Student: A phenylalanine on a strand, with two tyrosines nearby, gives this site an aromatic face. It belongs to a HicB-like antitoxin domain-containing protein from Candidatus Taylorbacteria.

The target sequence is MNDKILKKYRNLLPARVTVVTRKTKMGFIAEVKEFAYCFTQGRSFGELVEMLNDAIFTYLDIPEKYRGRLGIYLPEKAVSEFNRARTQEAFLELVKKPNISKSIFSRVSLVPA

The starting 80-residue minibinder is SKEERVKEMFNKAIEELKEVYSDEEIELIRKLFERYFPELLNPEDTPGGAFDPEKLSDKSLQRIIARFLIVKMIEEVDKQ

The two are predicted to dock like this:
């Protein structure tokens, strides 16, 4: 039962999304290009990534109880950096990006198959 | 109606946002809601029809409206 519902939601989620991020006076804002009106904001890049994932799942009306089993969208370039970079220095390098950037976010599983 | 539902979700969103944003920021959000209301009521094409004000849950619609307007407010402030 729950496995069939989980597969339904997993099929709604694209493997990749294109994210345009802009640095602002109040932090960062982001737009998911594949979804009209899918915006979010964050005070730091880390918060922006968290809020972006919430925005995508909300946009697709996915109930919160399934979200932990559907993976997480991370920038493709940061996936290996994220795995090594549990340090503040790695996050600081990510926030030094230009005022406006376009990047691919790939959905990755948090739980091994 | 769709119009009434979108306005209701905005009103619920604005009450929560008052706890986080200043009176000045809230007033800007209200002006932006008026400006963007036609787009929120009849959004452009969405992949798979995901953004449909009539079909989304109340919680999701409320959060989408709030998030859209917050970003628009931040953009306006950034122009200052």
């Amino acid at each position: 039962m729950n496995d069939k519902i989980l597969k339904k939601y997993r099929n709604l989620l694209p493997a990749r999304v294109t994210v345009v991020t802009r640095k602002t006076k109040m932090g960062f804002i982001a737009e998911v290009k594949e979804f009209a009106y899918c915006f979010t904001q964050g005070r730091s890049f880390g918060e922006l990534v968290e809020m972006l994932n919430d925005a995508i799942f909300t946009y697709l009306d996915i109930p919160e109880k399934y979200r932990g089993r559907l993976g997480i969208y991370l920038p493709e370039k940061a996936v290996s950096e994220f795995n090594r970079a549990r340090t503040q220095e790695a996050f600081l390098e990510l926030v030094k990006k230009p005022n406006i950037s376009k990047s691919i976010f790939s959905r990755v599983s948090l739980v091994p198959a | 109606s769709k119009e009434e539902r979108v306005k209701e979700m905005f009103n619920k969103a604005i009450e929560e946002l008052k706890e986080v944003y200043s009176d000045e920021e809230i007033e800007l959000i209200r002006k932006l809601f008026e400006r963007y209301f036609p787009e929120l009521l009849n959004p452009e094409d969405t992949p798979g029809g995901a953004f449909d004000p009539e079909k989304l849950s109340d919680k999701s619609l409320q959060r989408i409206i709030a998030r859209f307007l917050i970003v628009k407010m931040i953009e306006e402030v950034d122009k200052q």

Tutor: Every structure and binding outcome here is computed, not measured. Each variant is compared with the parent sequence, meaning the best design so far.

Student: Binder S57 hydrogen-bonds to target D61, while binder R63 forms salt bridges with target D54 and E64. Would I regret ordering S57→H with R63→Q?

Tutor: Probably; predicted binding gets far worse, with no reliable pose. Losing the serine's hydroxyl or the arginine's charge could each be responsible.

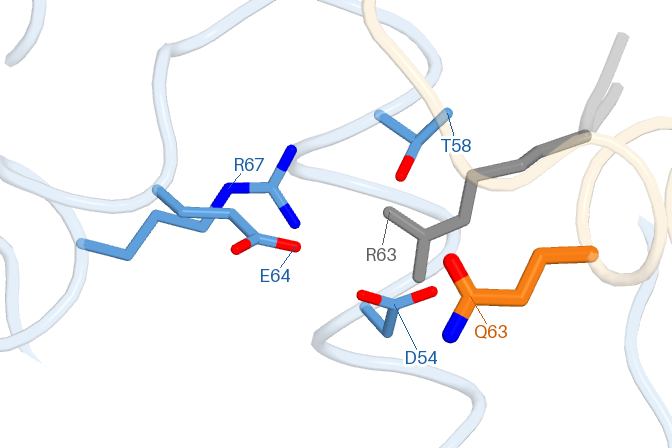
R63→Q overlaid on the parent pose near target D54, E64 and R67, with the old side chain gray, the new orange and target residues blue. Here and below, any dashes link polar atoms that lie close in one sampled model; the text goes by what most predictions agree on, which may be fewer bonds.

Student: E75, on the binder's third helix, pairs with target R22 and rests against I29. Does E75→I bind more tightly?

Tutor: No, far less tightly in the prediction, and its placement is uncertain. Isoleucine cannot form a salt bridge, which suggests that the charge pair matters.

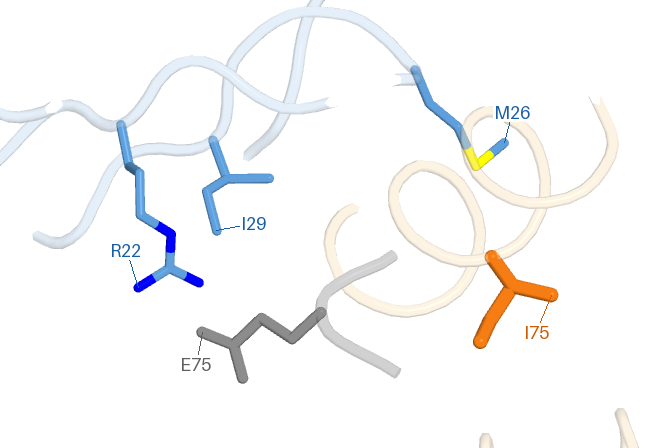
E75→I overlaid on the parent pose, with target R22, M26 and I29.

Student: Binder loop residue K55 only grazes target D61. How does K55→R compare with the parent sequence?

Tutor: Its predicted affinity matches closely, so K55 stays. Arginine just brushes target Y59 and D61, apparently too lightly to count.

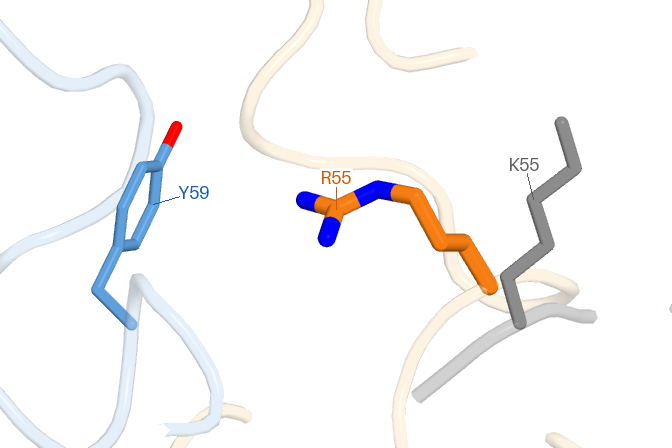
K55→R beside target Y59.

Student: Binder V71 sits against target I29, F39 and T40. Does V71→M, combined with R63→V at the salt-bridging arginine, do anything to binding?

Tutor: Yes, it greatly weakens predicted binding, leaving no dependable arrangement. Valine removes a charge and methionine may crowd the target's strands, but their effects cannot be separated.

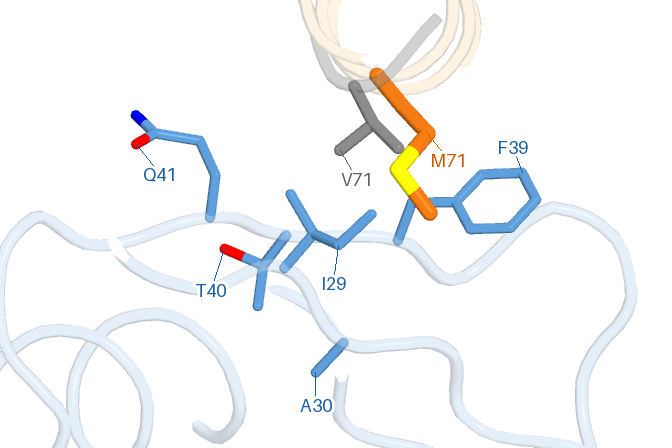
V71→M among target I29, F39 and T40.

Student: Binder loop residue P43 leans on target Y37. Is P43→H an order I'd regret?

Tutor: Not really; predicted binding is about unchanged, and P43 stays. Histidine finds no steady partner. Binder E39 gains a backbone hydrogen bond to target Y37 while binder K59 loses its salt bridge with target E64, so the changes may cancel.

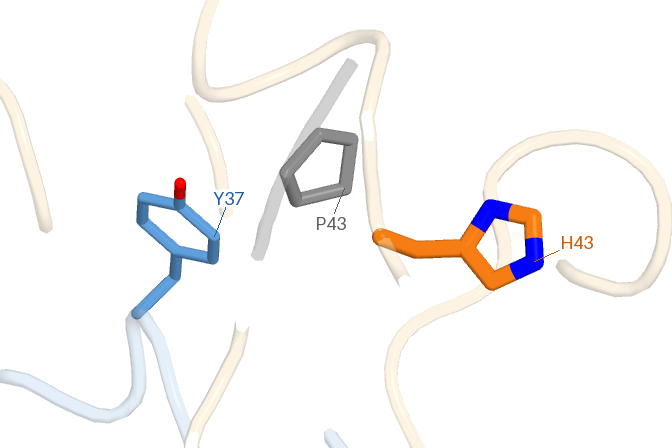
P43→H beside target Y37.

Student: Binder L56 touches target D61, and binder E75 pairs with target R22. Does L56→E with E75→K tighten binding?

Tutor: No, it is predicted to bind far less tightly, with no convincing pose. Either substitution could cause repulsion, by placing an acid near target D61 or a base near target R22.

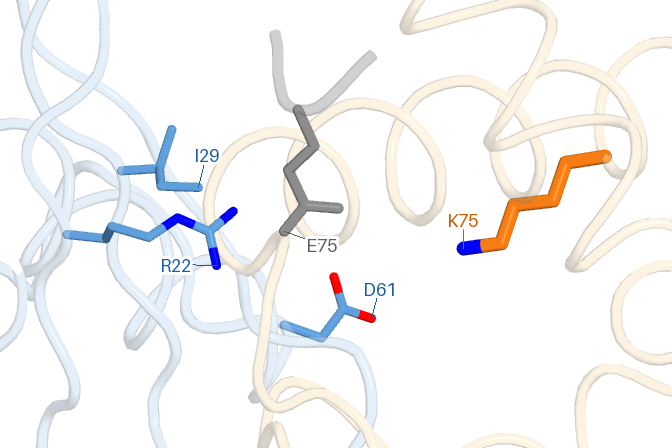
E75→K overlaid on the parent pose, with target R22, I29 and D61.

Student: Binder loop residue F51 contacts target Y37 and Y59. How does F51→L compare in affinity?

Tutor: It closely matches the parent sequence in the prediction and isn't adopted. Leucine keeps only the Y59 contact, so an aromatic ring seems optional here.

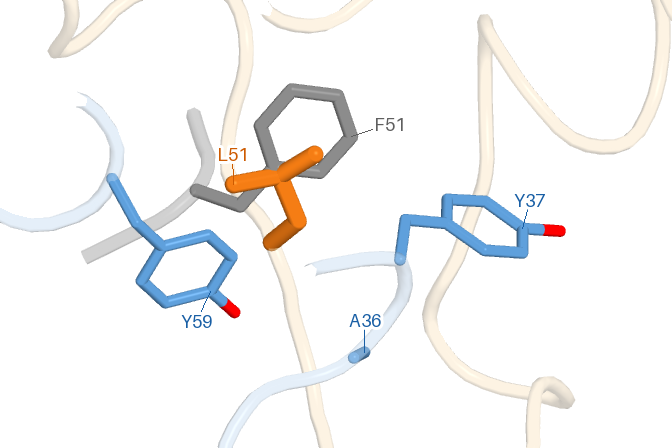
F51→L with target A36, Y37 and Y59.

Student: The binder's R67, on the third helix, lies against target F39, T40 and A55 and pairs with D54. Does R67→I affect binding?

Tutor: Yes, it sharply weakens predicted binding, and no trustworthy pose emerges. Isoleucine probably lacks both the reach and the charge that let arginine serve this spot.

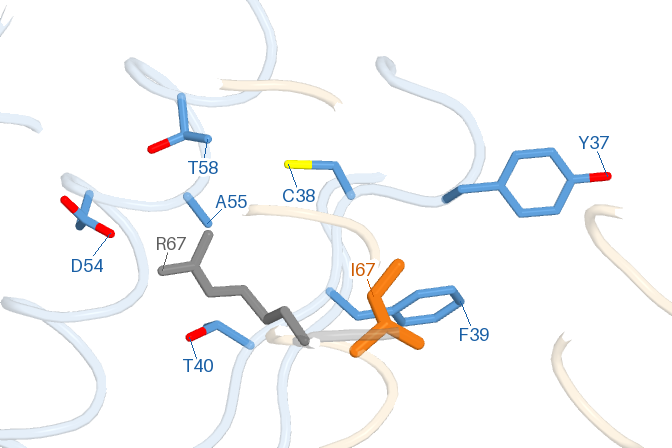
R67→I overlaid on the parent pose, with target F39, T40, D54 and A55.

Student: On that helix, binder I64 meets target Y59. Would I regret I64→A?

Tutor: Probably; predicted binding gets worse. Alanine makes no lasting contact, and binder K59 loses its bridge to target E64. Binder T46 and G48 gain hydrogen bonds to the target's backbone, but these apparently cannot replace the hydrophobic packing.

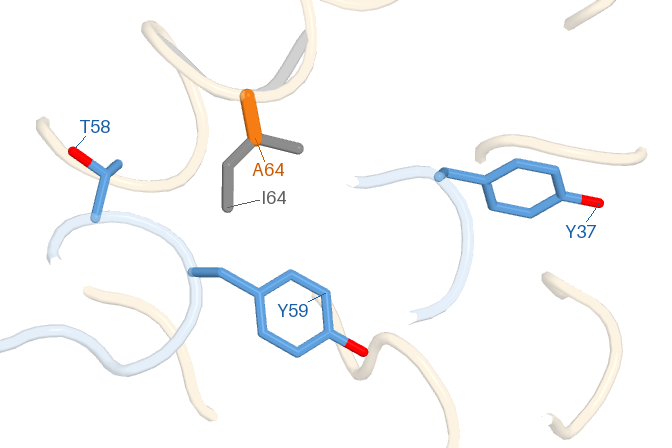
I64→A with target Y37, T58 and Y59.

Student: Binder loop residue E44 has no steady target partner. Does E44→S bind more tightly?

Tutor: Yes, more tightly in the prediction, and it becomes the parent sequence. Serine hydrogen-bonds to target Y37. That bond or the removal of the glutamate could explain the gain.

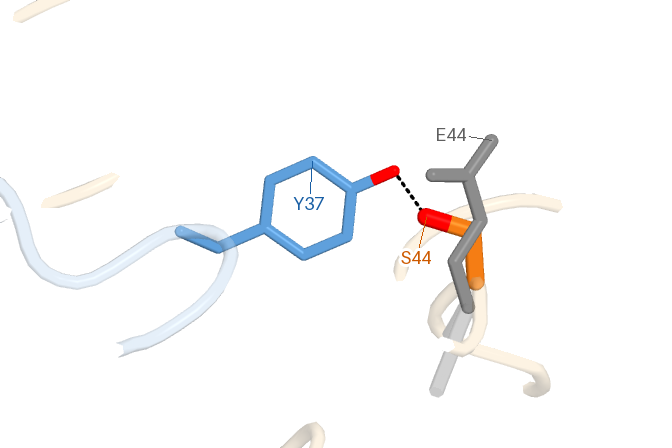
E44→S beside target Y37.

Student: Binder R63 now touches target T58 besides bridging D54 and E64, and sits near the target's own R67. How does R63→K compare?

Tutor: Its computed affinity is much the same, so arginine stays. Lysine keeps the D54 bridge, the T58 contact and the nearby like charge, but loses E64. That suggests D54 is the more important partner.

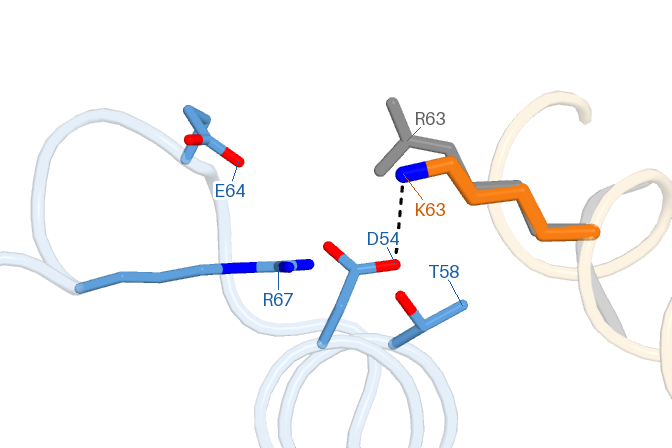
R63→K with target D54, T58, E64 and R67.

Student: On the third helix, binder S60 hydrogen-bonds to target D61, and binder F68 nestles against target Y37 and F39. Does S60→T with F68→H change binding?

Tutor: Yes, it greatly weakens predicted binding. Both positions keep their partners and threonine adds target T58, but binder S57 loses its backbone bond to D61. The added methyl may disturb that region, or histidine may be too polar for the aromatic patch.

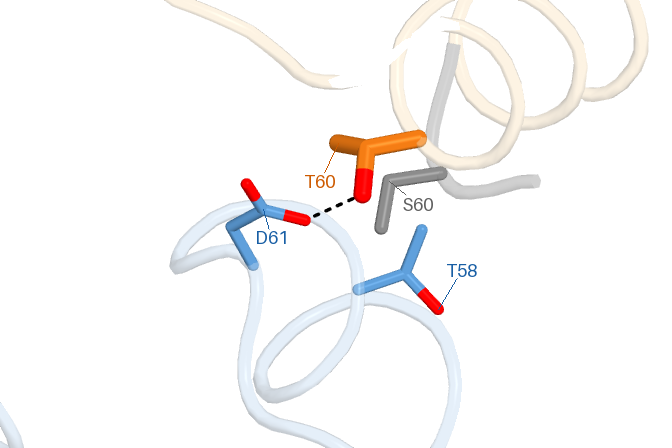
S60→T with target T58 and D61.

Student: Binder S57 bonds to target D61. Binder D78, late in the third helix, touches target T24 and hydrogen-bonds to the backbone of K25. Would I regret S57→K with D78→N?

Tutor: Probably; predicted binding is far worse, and the binder has no clear placement. Both variants replacing S57 fare badly, hinting that a small hydrogen-bonding residue suits it, though neither isolates that substitution.

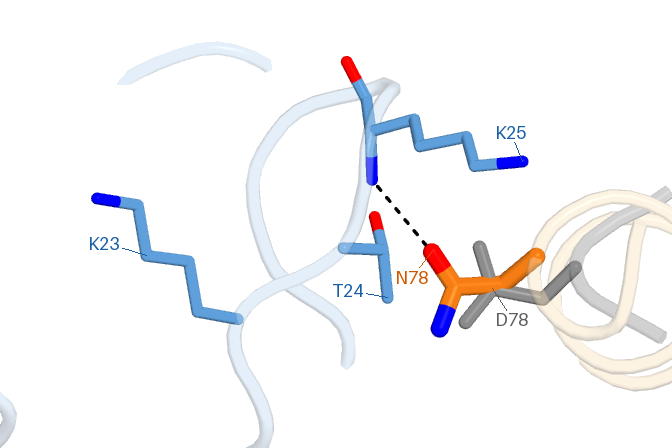
D78→N with target K23, T24 and K25.

Student: Binder L56 touches target D61, and binder F68 meets target Y37 and F39. Does L56→F with F68→Q bind more tightly?

Tutor: No, less tightly, as modelled. F56 contacts target Y59 and Q68 keeps both aromatic neighbours, but binder P43, T46 and F51 lose their packing against target Y37, A36 and Y59, respectively. The new ring may displace F51, or glutamine may cover the patch poorly.

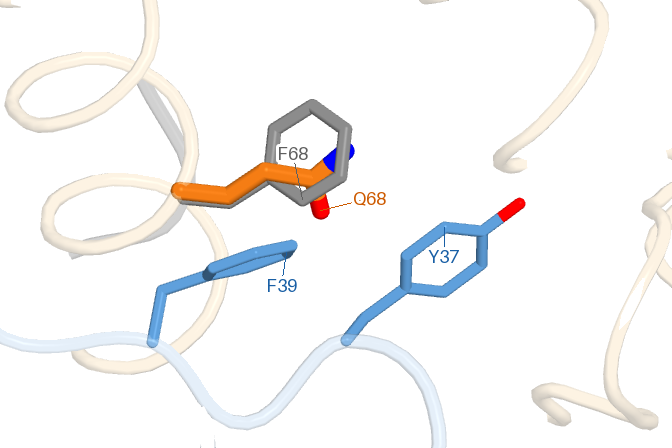
F68→Q with target Y37 and F39.

Student: How does L56→P with V71→F compare, given that the binder's leucine touches target D61 and its valine meets target I29, F39 and T40?

Tutor: Its predicted affinity falls short. Proline hardly reaches D61, while phenylalanine contacts target I29, A30 and F39. Binder R67 loses target T40 and binder E75 loses target I29, perhaps because the larger ring shifts the helix, though proline may contribute.

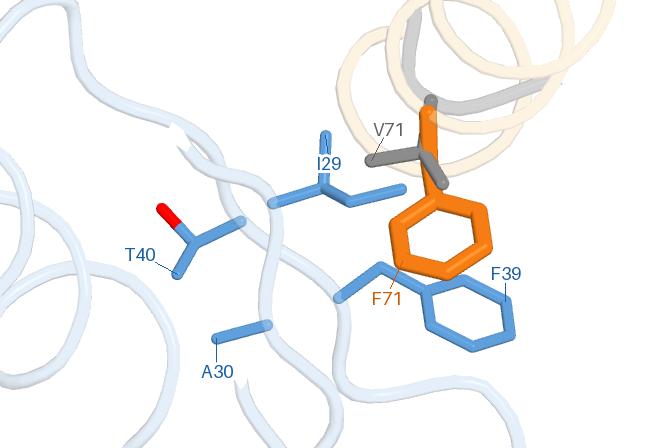
V71→F with target I29, A30, F39 and T40.

Student: Binder R63 bridges target D54 and E64 and touches T58. Does R63→Y do anything?

Tutor: Yes, it weakens predicted binding. Tyrosine hydrogen-bonds to target D54 and lies against D54, A55 and T58. Binder R67 loses its packing against target F39 and T40, and binder L56 leaves target D61. A bulky neutral ring seems a poor substitute for a flexible positive charge.

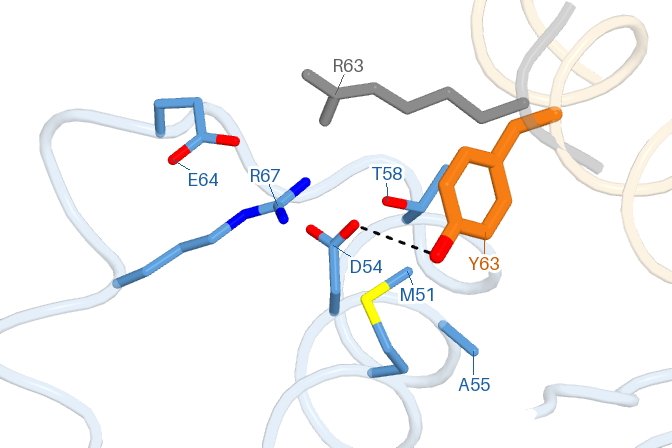
R63→Y with target D54, A55, T58 and E64.

Student: Binder M73, on the third helix, rests against target M26. Would I regret ordering M73→E?

Tutor: Probably; predicted binding gets far worse. Glutamate holds no steady contact, and binder I74 also loses M26. A charge likely suits this hydrophobic edge poorly.

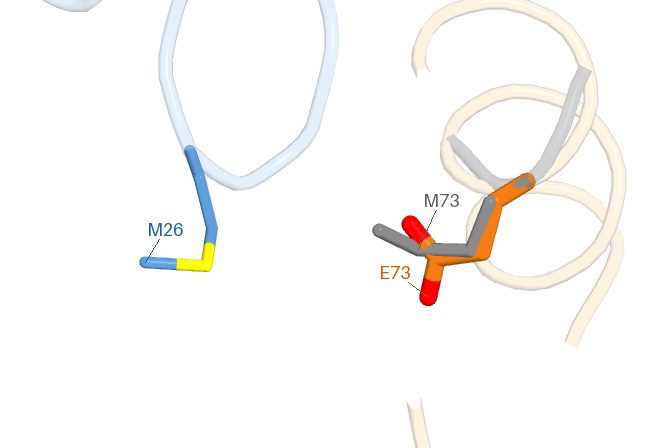
M73→E beside target M26.

Student: Binder S44 hydrogen-bonds to target Y37. Does S44→M bind more tightly?

Tutor: No, about as tightly in the prediction, so serine stays. Methionine has no lasting target contact, which suggests the earlier gain owes more to removing glutamate than to the serine's bond.

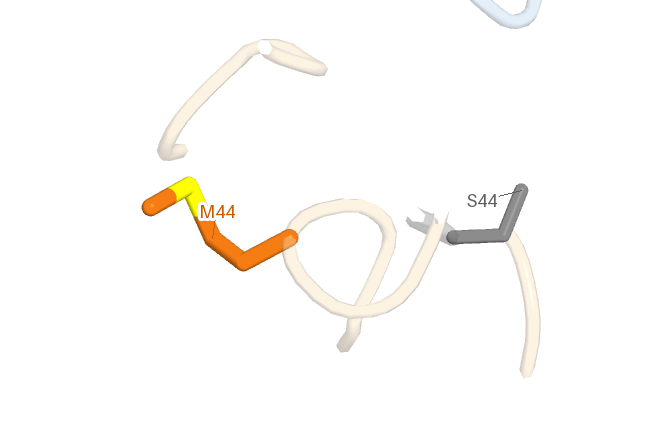
S44→M, with the old binder overlaid on the new pose and no target residue close enough to draw.

Student: Binder loop residue G49 makes a backbone hydrogen bond to target Y59, and binder L56 touches target D61. How does G49→I with L56→T compare?

Tutor: It outperforms the parent sequence in predicted affinity and replaces it. I49 keeps the Y59 bond, contacts target F35 and forms backbone-to-backbone hydrogen bonds with E34 and A36. T56 still touches D61, and binder T46 gains packing and a hydrogen bond with target Y37. Binder F51, R63 and M73 lose target Y37, E64 and M26, respectively. A better-seated loop plausibly outweighs those losses, though neither substitution is tested alone.

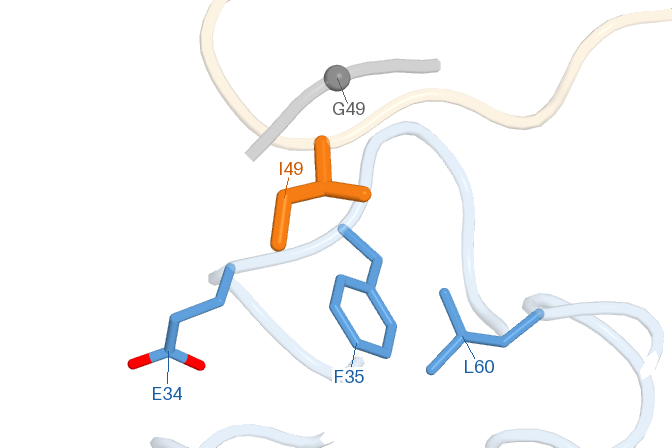
G49→I with target E34, F35 and L60.

Student: Which design is best overall?

Tutor: The one carrying E44→S, G49→I and L56→T. It is predicted to bind far better than the start, with a confidently modelled interface.

Its sequence is SKEERVKEMFNKAIEELKEVYSDEEIELIRKLFERYFPELLNPSDTPGIAFDPEKTSDKSLQRIIARFLIVKMIEEVDKQ

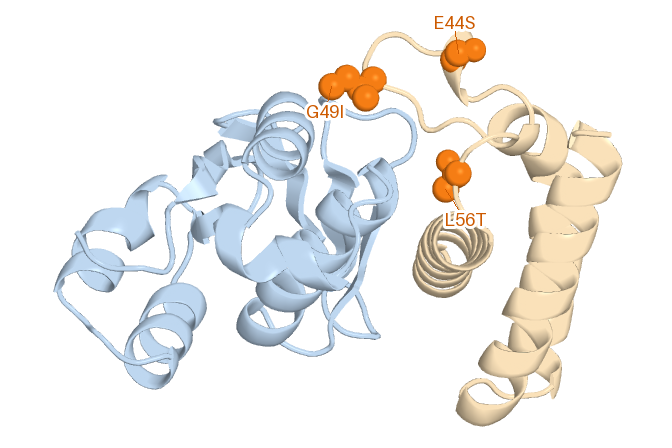
The final complex, with the target pale blue, the binder pale orange and the side chains from E44→S, G49→I and L56→T as orange spheres.

Student: What does this target want from a binder?

Tutor: The predictions favor a helix that combines charge pairing with hydrophobic packing. Binder positions 63 and 67 suit long, positive side chains facing target D54, with lysine acceptable at 63, and position 75 suits an acid facing target R22. Binder I64 supplies hydrophobic bulk against target Y59, while binder F68, V71 and I74 cover the surface around target Y37, F39 and I29. Binder S57 and S60 offer small hydrogen-bonding side chains to target D61. The preferences at 57, 60, 68 and 71 rest on paired substitutions, and that at 74 on contacts alone.

In the binder's loop, the predictions favor an uncharged residue at 44, and I49 together with T56, with the loop's backbone bonded to target E34 and A36. Positions 43, 51 and 55 tolerate the substitutions tried. The predictions disfavor removing the charges at 63, 67 or 75, shrinking I64 to alanine and putting an acid at 73, and, less certainly, making 68 polar or 71 bulkier.